A phenylalanine on a helix, in a surface rich in arginines and acidic residues, marked the site on the target, a phage nucleotide-binding protein from Lacticaseibacillus.

Target sequence: MKYYPSGKLPITPHMYFIYGDGGTGKTSLFRKFPGHKMLFSFDQSTNPIRPDDNIDALVFEQSDGPNIRKLVERSTAKAIDGGKYQAICFDCVNALHDWVLDNTVASNDGRANYRDMQMWFRKFGTYLRESGMTVYATAHQADQKDGTGFEPAMNFGAFSGFTASFDFVGRIYKQGGVRTINCDTEQGDHGKNRIDDRLEFPADELLDPSTEEKEGN

Starting design, a 94-residue minibinder: DFEELDEFFEKLNPFHEWLYRMARQSRHDLELAERVLEMARKVLEMLGERLEELEEEYEDSDEEAQEFLEFLRNEFEDFRRFVEEFEERVERRR

Nothing was measured in a lab: all structures and outcomes came from computational prediction. Each mutant was built on the template, the best design up to that point.

## Mutant 1: R24→F + D78→T

R24→F + D78→T changed helices 1 and 3 of the starting binder, which had no reliable placement and hence no assignable contacts. The modelled interface improved, and this mutant became the template. F24 lay against target loop residues T148, E186, Q187 and G188, while T78 hydrogen-bonded to target R122. Either mutation, or both, may have helped seat the binder.

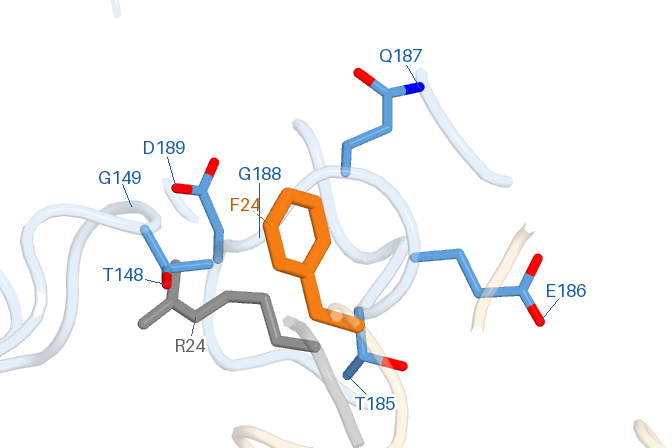
R24→F near target T148 and E186 to G188, with the old side chain gray, the new one orange and target residues blue. The close-ups each come from a single predicted structure, whose polar contacts are dashed; the discussion ignores those that don't recur across predictions.

## Mutant 2: F68→L + E75→D

F68→L + E75→D shrank two side chains in binder helix 3. F68 had rested on target R115 and M119, and E75 had formed a salt bridge with target R122. The pair was predicted to weaken binding and was dropped. The binder could no longer be placed reliably, perhaps because one or both replacements fell short of their partners.

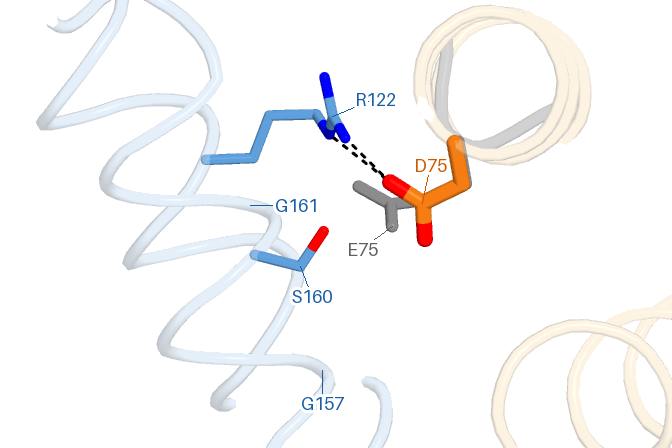
E75→D beside target R122, G157, S160 and G161.

## Mutant 3: E75→Q

E75→Q neutralized that same partner of target R122 while preserving its length. The modelled interface improved greatly, and Q75 was carried forward. It hydrogen-bonded to target R122 and S160, although binder F24 lost contact with target E186. An amide can both donate and accept hydrogen bonds, which probably suited this spot better than an acid.

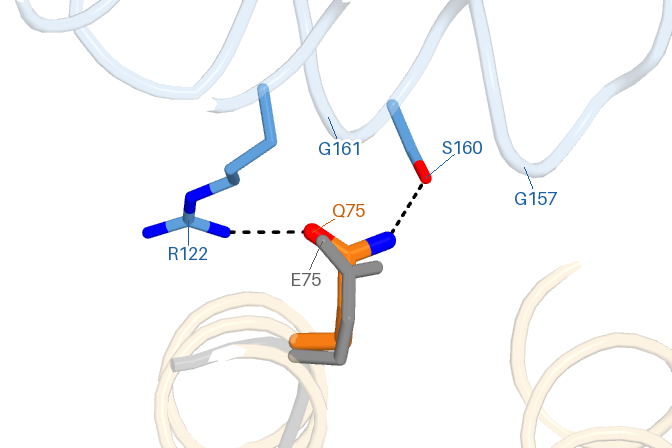
E75→Q with target R122, G157 and S160.

## Mutant 4: R81→Q + R89→F

R81→Q + R89→F removed two charges from binder helix 3. R81 had touched the like-charged target R194, while R89 had salt bridges to target D184 and E186 and a hydrogen bond to T185. Predicted binding was essentially unchanged, so the template stayed. Q81 only grazed R194 and F89 lay on E186, while binder R92 gained a salt bridge to E186 and Q75 bonded to the backbone of target G157. These gains and reduced repulsion may have offset the lost bonds.

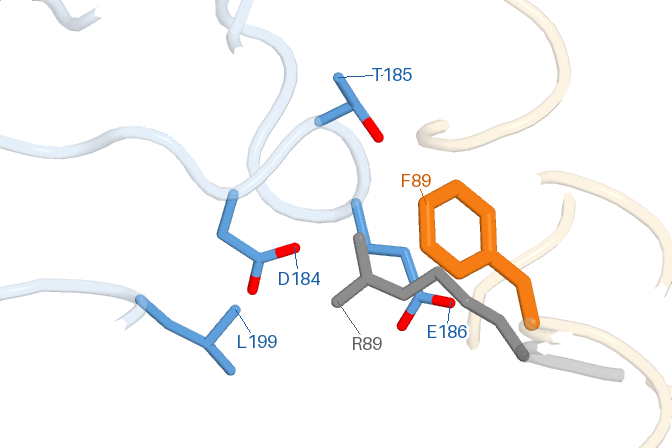
R89→F near target D184, T185, E186 and L199.

## Mutant 5: R21→I + A23→V

In binder helix 1, R21→I + A23→V replaced an arginine paired with target D146 and an alanine that skimmed target T185 and E186. The modelled interface deteriorated sharply, and neither was kept. No dependable binding arrangement remained. The lost salt bridge or the addition of two β-branched residues to a helix could have been responsible.

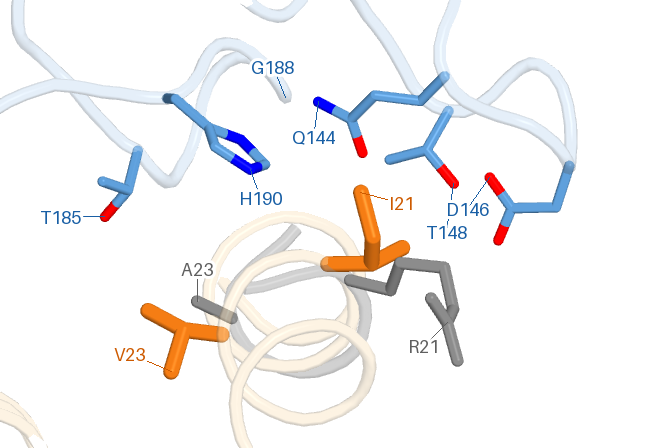
R21→I + A23→V overlaid on the template's pose, near target D146, T148 and T185.

## Mutant 6: H16→A + N74→G

H16→A + N74→G trimmed both contacting helices. Binder H16 had leaned on the target's phenylalanine F156, and N74 on target R122, with a backbone hydrogen bond as well. This was predicted to weaken binding greatly and was discarded. A16 still touched F156 and G74 kept the backbone bond, but packing was lost between position 74 and R122 and between binder N13 and F156. Glycine may also have loosened helix 3.

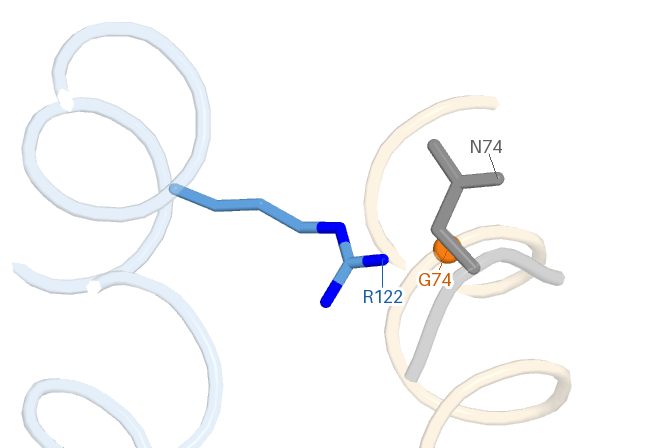
N74→G next to target R122.

## Mutant 7: A23→R

A23→R put a long, charged side chain where the binder had just reached target T185 and E186. A large deterioration of the modelled interface followed, leaving the template in place. The binder had no convincing placement, suggesting that arginine fitted poorly here despite the nearby acidic residues.

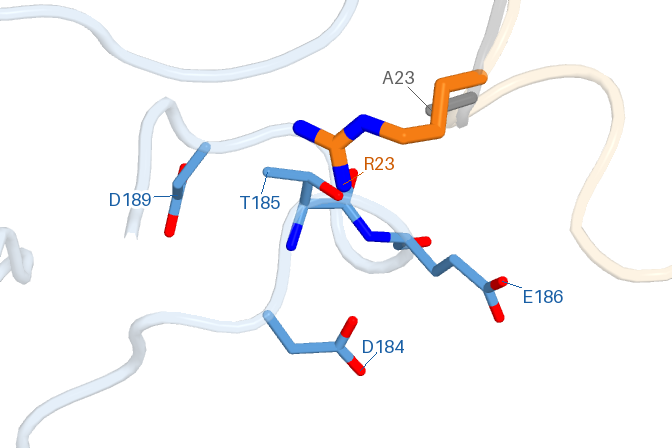
A23→R superimposed on the template's pose, beside target D184, T185, E186 and D189.

## Mutant 8: A23→I + F24→Y

A23→I + F24→Y enlarged the same alanine and added a hydroxyl to the ring lying on target T148, Q187 and G188. The pair was predicted to strengthen binding and entered the template. I23 settled against target T185 and E186, and Y24 kept the ring's contacts. Binder E3 gained a salt bridge to target R111, while binder E67 lost one to target K123. Fuller packing at 23 was a plausible cause, though neither mutation was tested alone.

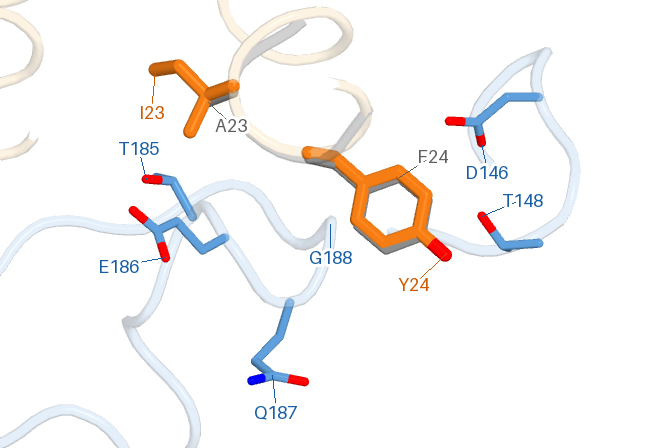
A23→I + F24→Y with target T148 and T185 to G188.

## Mutant 9: F2→L

F2→L altered a loop residue near the binder's N-terminus that touched target R115. The modelled interface held steady, and F2 was retained. Leucine also reached R115, suggesting that the ring was dispensable, although binder R93 lost a salt bridge to target E186.

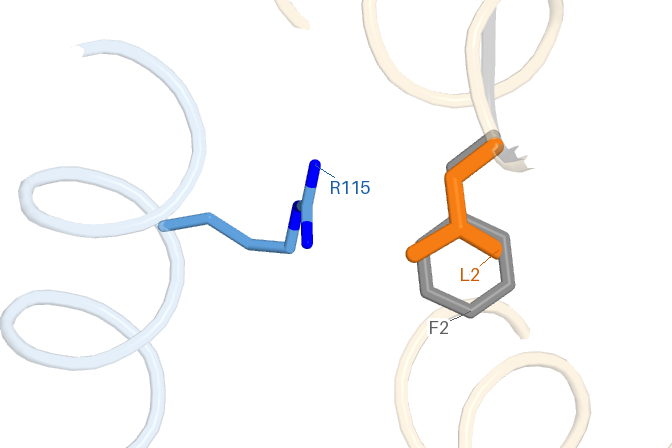
F2→L beside target R115.

## Mutant 10: Y20→Q + R27→Y

Y20→Q + R27→Y replaced a helix 1 tyrosine nestled against target F156, T185 and H190, and a loop arginine touching target E186. Binding was predicted to weaken severely, and both were rejected. The binder lost its defined position. Removing a ring that spanned the target's helix and loop was a likely cause, but Y27 may have contributed.

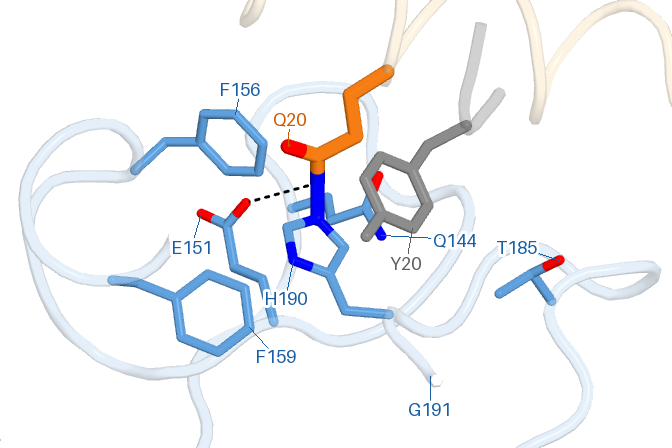
Y20→Q among target F156, F159, T185 and H190.

## Mutant 11: E85→Q

E85→Q neutralized a helix 3 glutamate that formed a salt bridge with target R194. The modelled interface deteriorated, so E85 stayed. Q85 scarcely reached R194, and binder R81 stopped packing against it. The binder's E3 bridge to target R111 also disappeared, while its E67 bridge to target K123 returned. Unlike at position 75, the charge appeared to matter.

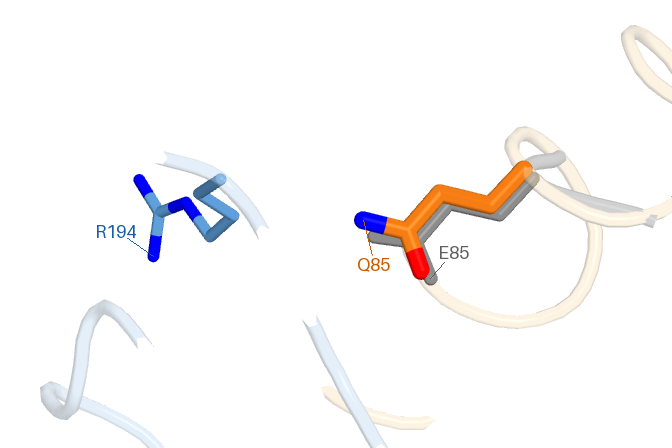
E85→Q facing target R194.

## Mutant 12: R21→L

R21→L changed a binder arginine that, in this template, only brushed target Q144 and D146. Predicted binding stayed about level, and the mutation was not adopted. L21 lay against target D146 and T148, and binder E67 regained its bridge to target K123. Arginine thus seemed unnecessary here, at least on this template.

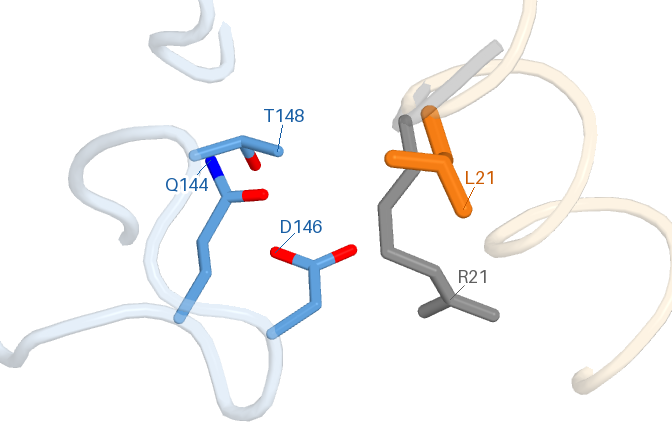
R21→L near target Q144, D146 and T148.

## Mutant 13: N13→G + F82→Y

N13→G + F82→Y removed a helix 1 side chain resting on target F156 and extended a helix 3 ring in marginal contact with target T185. The modelled interface deteriorated badly, and the pair was abandoned. No trustworthy complex emerged. Lost F156 packing, glycine's flexibility or a poorly accommodated hydroxyl could each have contributed.

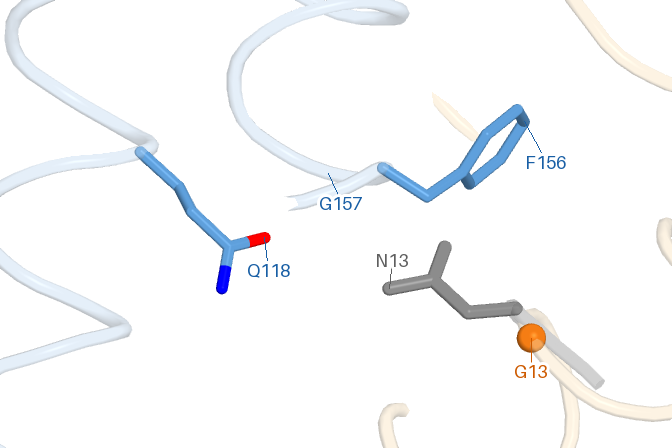
N13→G with target Q118, F156 and G157.

## Mutant 14: R27→N + F68→E

R27→N + F68→E changed the binder's loop contact with target E186 and its aromatic contact with target R115 and M119. Much weaker binding was predicted, so the template stood. The binder's placement became uncertain. Both positions had appeared in earlier unfavorable pairs, hinting that their original side chains mattered, but neither was mutated alone.

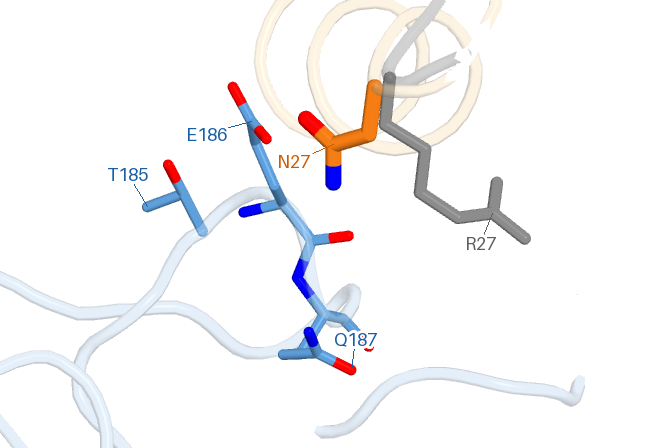
R27→N mapped onto the template's pose, near target T185, E186 and Q187.

## Mutant 15: D6→Y

D6→Y replaced a helix 1 aspartate that touched target R111 and formed a salt bridge with target R115. The modelled interface improved, and the mutation was kept. Y6 covered target R111, A112 and R115 and hydrogen-bonded to R115. Binder F9 gained packing against target Y114 and R115, and binder E64 a salt bridge to R115. Binder F2, F68 and Q75 lost their respective links to target R115, M119 and S160. Broader packing around R115 probably outweighed those losses.

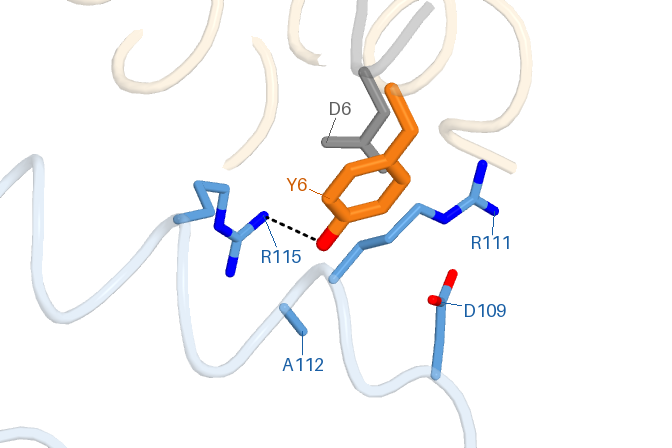
D6→Y beside target D109, R111, A112 and R115.

## What the predictions favored

Mutant 15 was the best design overall, with a confidently modelled interface far better than the start. Its net mutations were D6→Y + A23→I + R24→Y + E75→Q + D78→T.

Final sequence: DFEELYEFFEKLNPFHEWLYRMIYQSRHDLELAERVLEMARKVLEMLGERLEELEEEYEDSDEEAQEFLEFLRNQFETFRRFVEEFEERVERRR

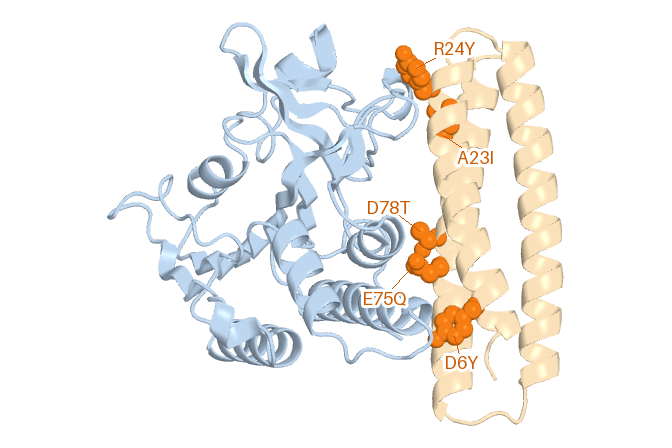
The final complex, with the target pale blue, the binder pale orange and side chains that differ from the start as orange spheres.

The predictions favored aromatic and hydrophobic packing along binder helix 1: tyrosine at 6 against target R111 and R115, Y20 alongside N13 and H16 on target F156, and isoleucine at 23 with a ring at 24 on the target loop from T185 to G188. On helix 3, they favored neutral hydrogen-bonding residues at 75 and 78 facing target R122, an acid at 85 facing target R194, and retention of F68 against target R115. Single mutations supported the choices at 6, 75 and 85, while the rest relied on paired changes. Binder positions 2 and 21 tolerated leucine.

The predictions argued against arginine at 23 and neutralizing E85. With less certainty about the individual causes, they also disfavored glycine in the contacting helices and removal of the rings at 20 and 68.